# Interface mutations in an antibody Fv designed against a Burkholderia DUF6566 protein

The target was a DUF6566 domain-containing protein from Burkholderia.

Target sequence: MQEATHPPTTELYRGHEIQVGARRNARGGWLPEIAMYRDGRPVDCPMPEPGGPQWQTAAEAVRDGLERGRYVIDHGEAFE

Starting Fv, numbered sequentially along each chain: VH: QVQLVQSGAEVKKPGSSVKVSCKASGYGVILYAMNWVRQAPGQGLEWIGQIYPFYDKTNYNAKFQGRVTITVDKSTTTAYMELSSLRSEDTAVYFCAGGSETKPGDYREYWGQGTTVTVSS VL: DIQMTQSPSSLSASVGDRVTITCKASQDISIVLAWYQQKPGKAPKFLIYYASELGWGVPDRFSGSGSGTDFTLTISSLQPEDFATYFCQQLWGYPWTFGQGTKLEIK

Predicted structure:
């Protein structure tokens, strides 16, 4: 069994650090692994949903993770 | 608070179509799938299909492929499930279900109250 | 399609009992399995995802375990509000499928 991973890509976005790696599941799809930080401290990030979408390539999964991270940051004003 | 509120009960004749709505409210509903599940009287649960609004992507149970269309109006956060060529065995309670966040990182799953569709001549 | 088979189909139990319900998948689904509780006339209530992770607000008397093909839902000390029908659902492969249900009745 290949438990392949993809090195994390880091994006700086509106005072946040979005780190997105990719992990291959047993069905051969790729899933994003998202972590977000502000000033080096972990902050809330999008939760994976059970049975959520999987991607054909690691690069696609990373792009998805970055888009989801940006979306949460852009729309997170409701948390004040 | 997150709520999924479905349209009211329907009585339909065989061969017709039904379109059930599911209005969602709450933070983060766009990020997650909206699923449709049905339950015939006295029976278990059957997954019909889903839409991912963030990706504009649908997946259908092949049993319903060609008869079902699931859509979402993102501006009103309302999902729709339309089932055509109705038969008596389509009589069931139809549920919408989906994830939402009340804040980032706080994913939860919600279900509508159900919509009874009765197909009879 | 992946078939999910629950056991038993029904059982009777008393308040305070430990109850175990099983779910078997027709193929390996890893841990991609959820549990639901449903009371008559109501929508299902989400209990557990990824075989063992409790949903928000679910009492810790509920627990799940298993991987691969064999899964278990346990209620450690049955309460009056726990009398319901329980369903498992696999989310490994489309179409997503449910078990046939286990009806838990008061003795």
């Amino acid at each position: 069994m290949q438990e392949a991973t993809h090195p994390p890509t880091t994006e700086l976005y509106r005072g946040h650090e979005i780190q997105v790696g990719a992990r291959r599941n047993a069905r051969g799809g790729w899933l994003p692994e998202i972590a977000m930080y502000r000033d080096g401290r972990p902050v809330d990030c999008p939760m994976p949903e059970p049975g959520g979408p999987q991607w054909q390539t690691a690069a696609e999964a990373v792009r998805d993770g970055l888009e989801r991270g940006r979306y949460v940051i852009d729309h997170g004003e409701a948390f004040e | 608070q997150v709520q999924l509120v479905q349209s009211g009960a329907e009585v339909k004749k065989p061969g017709s179509s039904v379109k059930v709505s599911c209005k969602a409210s709450g933070y983060g509903v766009i990020l997650y799938a909206m699923n449709w599940v049905r339950q015939a009287p006295g029976q278990g649960l059957e997954w019909i299909g889903q839409i991912y609004p963030f990706y504009d992507k649908t997946n259908y149970n092949a049993k319903f492929q060609g008869r079902v269309t699931i859509t979402v109006d993102k501006s009103t956060t309302t999902a729709y499930m339309e089932l055509s060529s109705l038969r008596s065995e389509d009589t069931a309670v139809y549920f919408c279900a989906g994830g939402s966040e009340t804040k980032p990182g706080d994913y939860r799953e919600y279900w509508g109250q159900g919509t009874t569709v009765t197909v009879s001549s | 399609d992946i078939q999910m088979t629950q056991s038993p189909s029904s059982l009777s139990a008393s308040v305070g009992d430990r109850v175990t319900i099983t779910c078997k998948a027709s193929q390996d689904i890893s841990i991609v399995l959820a549990w639901y509780q449903q009371k008559p006339g109501k929508a299902p209530k989400f209990l557990i995802y990824y075989a063992s992770e409790l949903g928000w607000g679910v009492p810790d008397r509920f627990s799940g375990s298993g991987s691969g093909t064999d899964f278990t839902l346990t209620i450690s000390s049955l309460q009056p509000e726990d009398f319901a029908t329980y369903f498992c659902q696999q989310l490994w492969g489309y179409p997503w499928t449910f078990g046939q249900g286990t009806k838990l009745e008061i003795k």

All structures and binding outcomes described here came from computation, and none was measured.

## 1. VH p.Leu31Asp and VL p.Tyr49Ala

Under VH p.Leu31Asp and VL p.Tyr49Ala, interaction with the target was predicted to be strongly disfavoured relative to the starting design. VH Leu31, in CDR-H1, had rested against target Arg68 and Tyr71 and hydrogen-bonded to that arginine through its backbone. The framework residue VL Tyr49 had lain against target Pro50.

The candidate could not be placed reliably on the target, so its contacts offered no explanation. Aspartate can pair with arginine, but may have been a poor substitute for leucine's nonpolar surface. The starting design remained the running best.

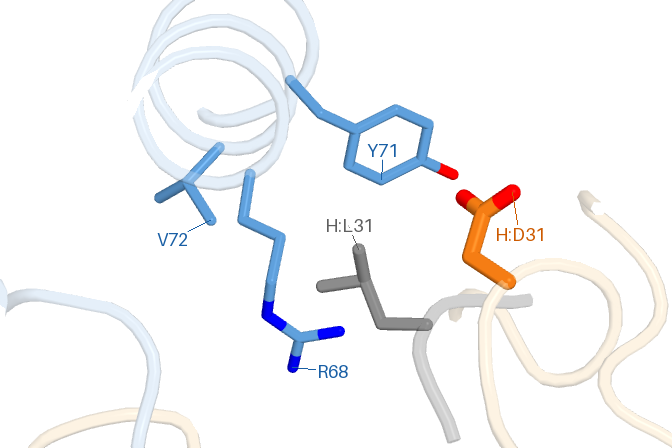
VH p.Leu31Asp laid onto the earlier pose, with the old side chain gray, the new one orange, and target Arg68, Tyr71 and Val72 blue. Dashes in these pictures mark polar contacts in a single prediction; some don't hold up in repeat predictions, and the text doesn't count them.

## 2. VH p.Tyr52Leu and VL p.Leu91Ser

With VH p.Tyr52Leu and VL p.Leu91Ser in place, the binder was predicted to fall far short of the running best. VH Tyr52 in CDR-H2 had contacted target Pro53, and VL Leu91 in CDR-L3 had contacted target Pro50. No dependable complex emerged. Prolines pack well against aromatic and aliphatic groups, so either the lost ring or the small, polar serine could have been responsible.

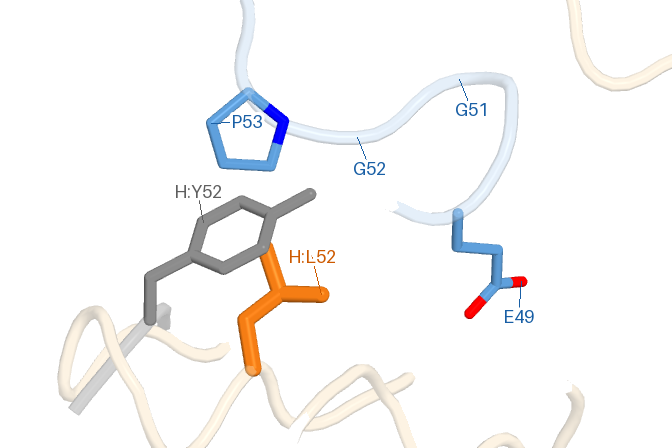
VH p.Tyr52Leu beside target Glu49, Gly51, Gly52 and Pro53.

## 3. VH p.Tyr27His and VH p.Leu31Phe

As for VH p.Tyr27His with VH p.Leu31Phe, predicted binding suffered. In CDR-H1, VH Tyr27 had touched target His75, whereas histidine lay against target Glu77, Ala78 and Phe79 and hydrogen-bonded to the Glu77 backbone. VH Phe31 kept the packing against target Arg68 and Tyr71 and reached Val72, but lost the backbone hydrogen bond to Arg68. That bond may have been worth more than the added contacts, although neither mutation was isolated.

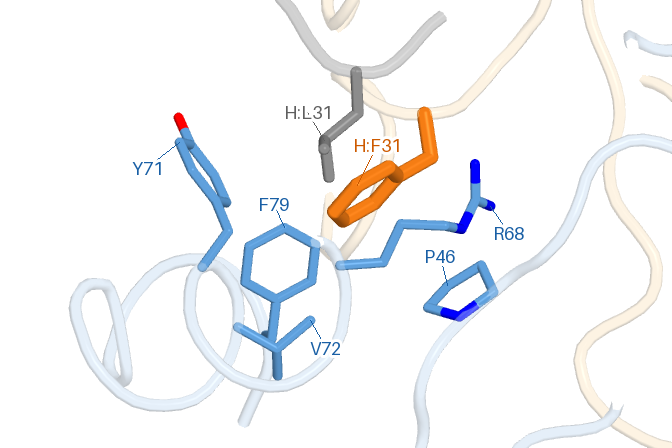
VH p.Leu31Phe among target Pro46, Arg68, Tyr71, Val72 and Phe79.

## 4. VH p.Met34Ile and VL p.Val32Asp

Per the model, VH p.Met34Ile with VL p.Val32Asp boosted affinity for the target. VL Val32, in CDR-L1, had only grazed target Gly51, but aspartate formed a salt bridge with target Arg27. VH position 34 made no persistent target contact before or after. Elsewhere, VH Tyr52 reached target Gly52, while VH Thr102 gained packing against target Asp44 and a main-chain hydrogen bond with target Cys45.

The new charge pair was the most direct explanation, though isoleucine could have helped by adjusting the loops. Both mutations were carried forward in the new running best.

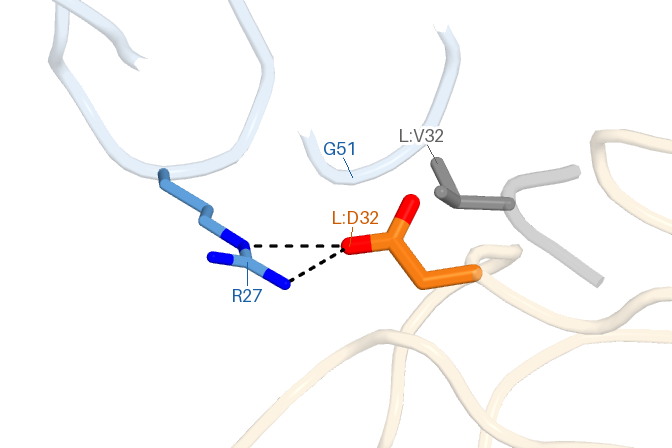
VL p.Val32Asp with target Arg27 and Gly51.

## 5. VH p.Tyr27Phe and VH p.Tyr32Glu

The candidate carrying VH p.Tyr27Phe and VH p.Tyr32Glu had a far lower computed affinity than the running best. VH Tyr27 had contacted target His75, while VH Tyr32 had hydrogen-bonded to the target Met47 backbone and leaned on target Glu49. The new binding geometry was too uncertain to interpret. Glutamate next to target Glu49 would plausibly be repelled, but the hydroxyl lost at VH position 27 may also have mattered.

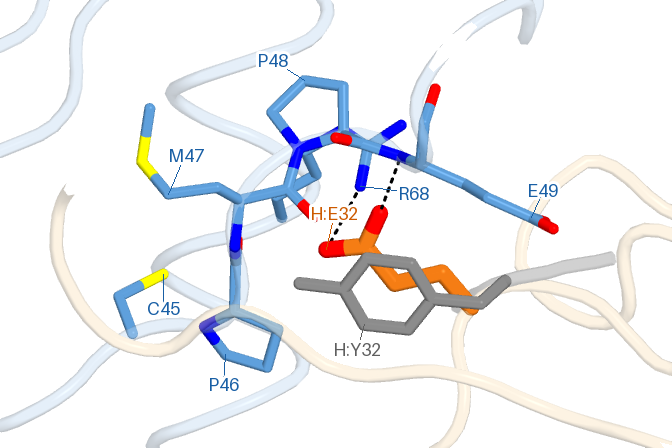
VH p.Tyr32Glu near target Cys45 to Glu49 and Arg68.

## 6. VH p.Tyr32His and VL p.Asp32Val

Introducing VH p.Tyr32His and VL p.Asp32Val lowered the predicted affinity. VH His32 touched target Pro46 in place of tyrosine's contacts with Met47 and Glu49. The restored VL Val32 lay against target Ala26 and Arg27 but could not form the salt bridge. Backbone hydrogen bonds from VH Thr102 to target Cys45 and from VL Leu91 to target Arg27 also disappeared. New contacts from VL Ser30 and Ile31 to target Ala26 apparently did not compensate, and VL Asp32 was retained.

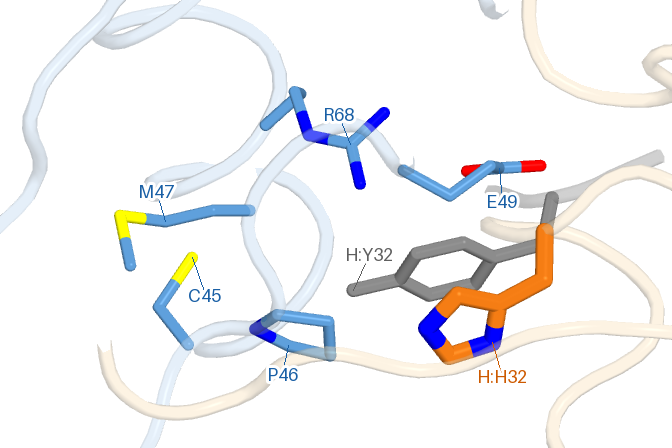
VH p.Tyr32His with target Pro46, Met47 and Glu49.

## 7. VH p.Tyr52Trp

Under VH p.Tyr52Trp, interaction with the target was predicted to be essentially unaffected. Tyrosine had covered target Gly52 and Pro53, and the larger indole extended this coverage to Glu49 and Gly51. The site thus appeared to accept either flat aromatic side chain, although the wider contact brought no clear benefit. The running best kept its tyrosine.

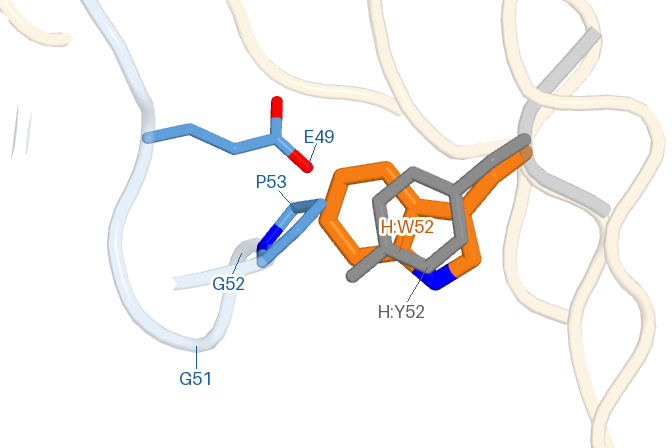
VH p.Tyr52Trp against target Glu49, Gly51, Gly52 and Pro53.

## 8. VH p.Leu31Asp and VL p.Tyr50Glu

With VH p.Leu31Asp and VL p.Tyr50Glu in place, the modelled binder greatly underperformed the running best. VH Leu31 had nestled against target Pro46, Arg68 and Tyr71, and VL Tyr50, in CDR-L2, against target Pro50. No trustworthy pose was obtained. Both mutations replaced packing groups with carboxylates, which are costly to remove from water, so either could have disrupted the interface.

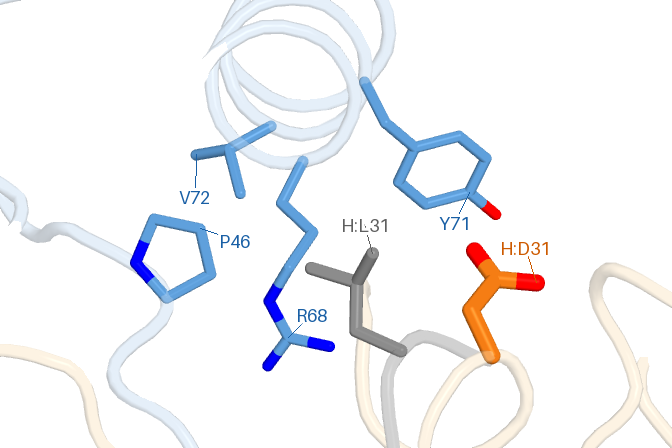
VH p.Leu31Asp superimposed on the earlier pose, with target Pro46, Arg68, Tyr71 and Val72.

## 9. VH p.Tyr32Pro and VL p.Leu91Phe

In the case of VH p.Tyr32Pro with VL p.Leu91Phe, computed binding suffered. VH Pro32 lacked the hydrogen bond to target Met47 and scarcely reached Glu49. Its neighbour VH Leu31 lost contact with target Pro46 and Arg68, including the backbone hydrogen bond, suggesting that proline had distorted CDR-H1. VL Phe91 kept the backbone bond to target Arg27 and added packing against Pro50 and Gly51, but its own effect could not be separated.

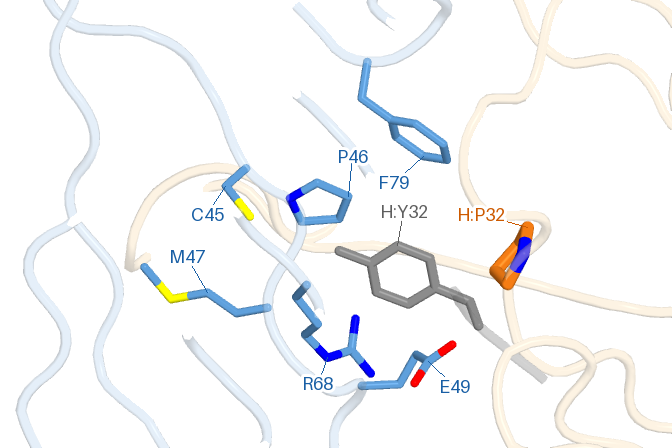
VH p.Tyr32Pro near target Pro46, Met47, Glu49 and Arg68.

## 10. VH p.Tyr55Gly

According to the model, VH p.Tyr55Gly sharply lowered affinity. This CDR-H2 tyrosine had packed against target Pro53, Trp55 and Asp64 and hydrogen-bonded to Asp64 and Arg68. Glycine made only glancing contact with target Trp55, Asp64 and Glu67. The binder also shifted, and in CDR-H3, VH Glu101 and Thr102 lost their main-chain bonds to target Met47 and Cys45. As the only mutation, it implicated VH Tyr55 as an anchor for the wider interface.

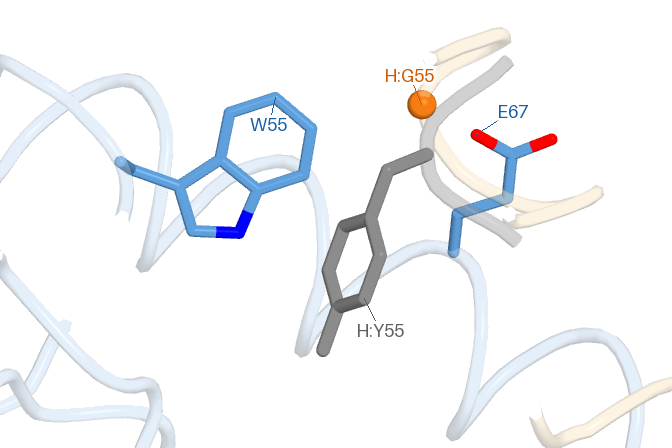
VH p.Tyr55Gly with target Trp55 and Glu67, the old binder laid onto the new pose.

## 11. VL p.Tyr49Ala

The predicted affinity of the VL p.Tyr49Ala candidate was higher than that of the running best. Alanine gave up nearly all of tyrosine's contact with target Pro50, while VH Tyr107 recovered packing against target Glu49 that had been lost in candidate 4. The framework ring may therefore have crowded CDR-H3. This candidate became the running best, and its result pointed to VH p.Leu31Asp as the likelier liability in candidate 1.

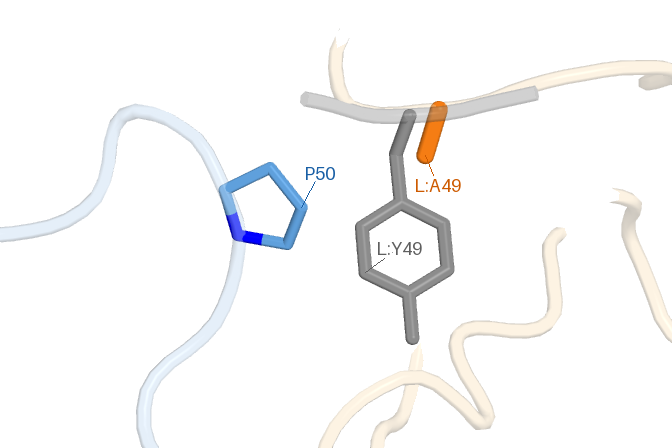
VL p.Tyr49Ala beside target Pro50.

## 12. VL p.Ala49Trp

Introducing VL p.Ala49Trp reduced the binder's computed affinity. Where alanine had merely brushed target Pro50, tryptophan pressed against both Glu49 and Pro50. However, VH Tyr107 again lost target Glu49, and VH Lys103 lost a salt bridge with target Asp44. Both aromatic residues had now fared worse than alanine, consistent with bulk here competing with CDR-H3. Alanine was kept.

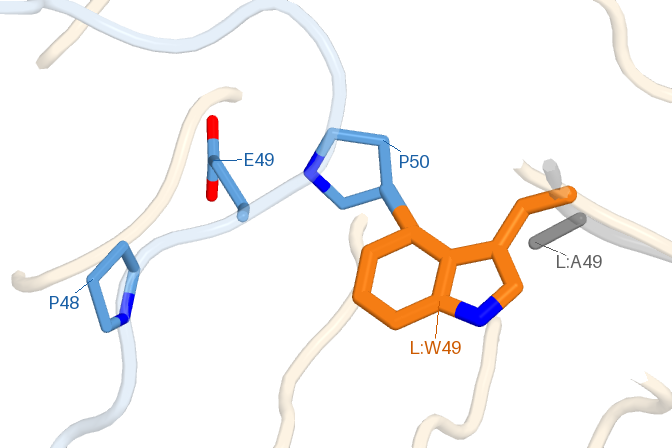
VL p.Ala49Trp with target Pro48, Glu49 and Pro50.

## 13. VH p.Tyr52Trp and VH p.Glu101Met

Under VH p.Tyr52Trp and VH p.Glu101Met, interaction with the target was predicted to be favoured. VH Trp52 still covered target Gly52 and Pro53, and traded tyrosine's hydrogen bond to the Gly51 backbone for packing against Glu49 and Gly51. VH Met101 preserved glutamate's main-chain bond and packing with target Met47.

These contacts did not clearly explain the gain. Tryptophan alone had been neutral in candidate 7, hinting that an uncharged methionine better suited the nonpolar target Met47, but that comparison involved a different background. Both mutations entered the running best.

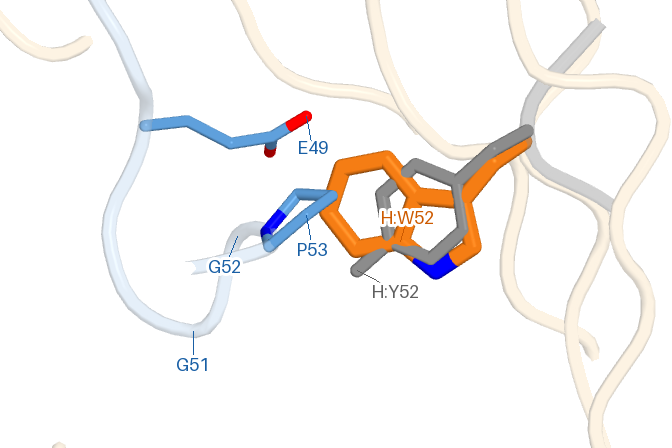
VH p.Tyr52Trp alongside target Glu49, Gly51, Gly52 and Pro53.

## 14. VH p.Phe54Lys and VH p.Tyr55Arg

With VH p.Phe54Lys and VH p.Tyr55Arg in place, the binder was expected to bind far less well than the running best. VH Phe54 had lain along target Glu67, Arg68 and Tyr71, whereas lysine hardly reached Glu67. VH Arg55 still touched target Trp55 and formed a salt bridge with Glu67, but lacked tyrosine's hydrogen bonds and approached the like charge of target Arg63. VH Trp52 changed partners, and VH Leu31 lost its bond to target Arg68. Charge pairing seemingly could not replace the aromatic fit against this helix.

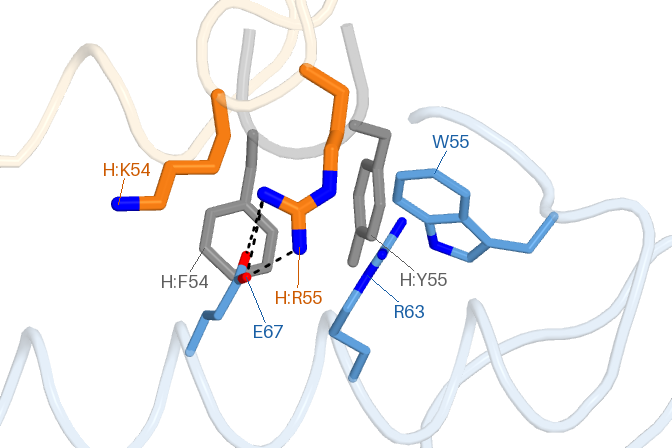
VH p.Tyr55Arg and VH p.Phe54Lys with target Trp55, Arg63 and Glu67, the old binder laid onto the new pose.

## 15. VH p.Leu31Asp and VL p.Tyr50Phe

For VH p.Leu31Asp with VL p.Tyr50Phe, predicted binding suffered severely. VH Leu31 had contacted target Arg68, Tyr71 and Phe79, and VL Tyr50 had contacted target Pro50. The candidate's placement was unresolved. Phenylalanine preserved the aromatic ring, and every candidate containing VH Asp31 had fared similarly, so aspartate was the probable cause, although it was never tested alone.

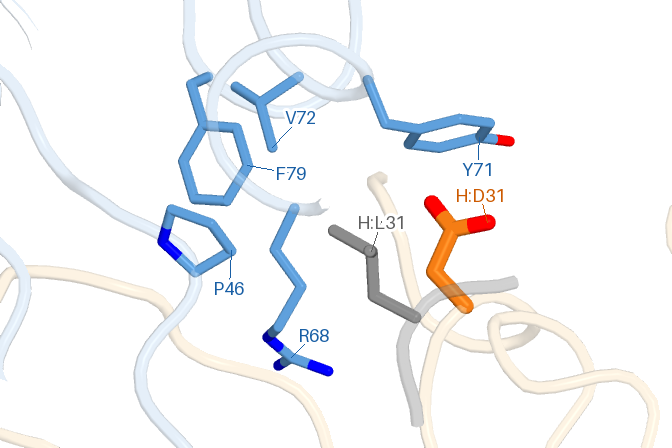
VH p.Leu31Asp overlaid on the earlier pose, with target Arg68, Tyr71 and Phe79.

## 16. VH p.Tyr107Ala and VL p.Tyr50Arg

Per the model, VH p.Tyr107Ala with VL p.Tyr50Arg lowered affinity. VH Tyr107 had covered target Glu49 and Pro50, whereas alanine made no lasting contact, and VH Ala33 lost its backbone hydrogen bond to target Glu49. VL Arg50 still met target Pro50, as tyrosine had. The loss of the CDR-H3 ring offered a plausible explanation, without excluding a cost from the new charge. Neither mutation was kept.

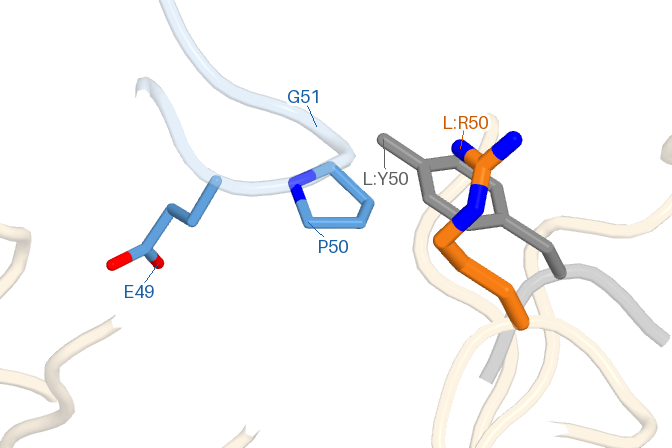
VL p.Tyr50Arg beside target Glu49, Pro50 and Gly51.

## The resulting design

Candidate 13 was the best overall, with predicted binding far better than that of the starting design. It carried VH p.Met34Ile, p.Tyr52Trp and p.Glu101Met, together with VL p.Val32Asp and p.Tyr49Ala.

Final sequence: VH: QVQLVQSGAEVKKPGSSVKVSCKASGYGVILYAINWVRQAPGQGLEWIGQIWPFYDKTNYNAKFQGRVTITVDKSTTTAYMELSSLRSEDTAVYFCAGGSMTKPGDYREYWGQGTTVTVSS VL: DIQMTQSPSSLSASVGDRVTITCKASQDISIDLAWYQQKPGKAPKFLIAYASELGWGVPDRFSGSGSGTDFTLTISSLQPEDFATYFCQQLWGYPWTFGQGTKLEIK

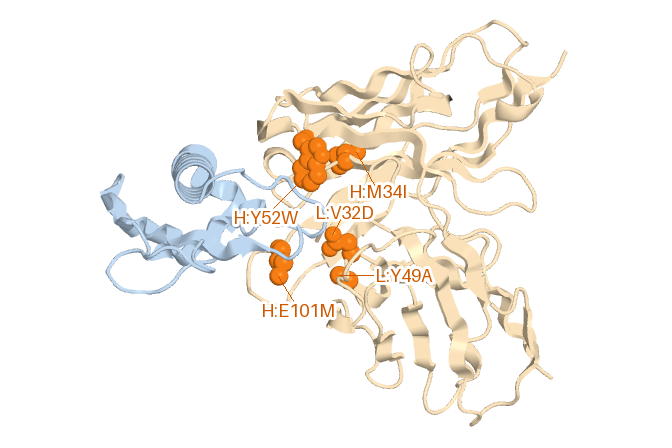
The final complex, with the target pale blue, the binder pale orange and side chains that differ from the start as orange spheres.

## What the predictions favoured

Against the target helix bearing Asp64, Arg68 and Tyr71, the predictions favoured an aliphatic leucine at VH 31, an aromatic ring at VH 54 and, most clearly, a tyrosine at VH 55 that could both pack and hydrogen-bond.

Along the target loop from Asp44 to Pro53, they favoured aromatic surfaces and bonds to the exposed backbone. VH Tyr32, VH Tyr107, VL Tyr50, VL Trp96 and either tyrosine or tryptophan at VH 52 supplied the rings, while VH Met101 and Thr102 paired with the target main chain. A small residue was preferred at VL 49. Target Arg27 was met by an aspartate at VL 32 and by the backbones of VL Leu91 and Trp92.

The predictions argued against bulk at VL 49 and against removing the VH Tyr55 side chain. On the less direct evidence of paired mutations, they also disfavoured acidic residues at VH 31 and 32, histidine or proline at VH 32, and basic residues at VH 54 and 55. Added contact was generally not rewarded when it displaced existing hydrogen bonds or salt bridges.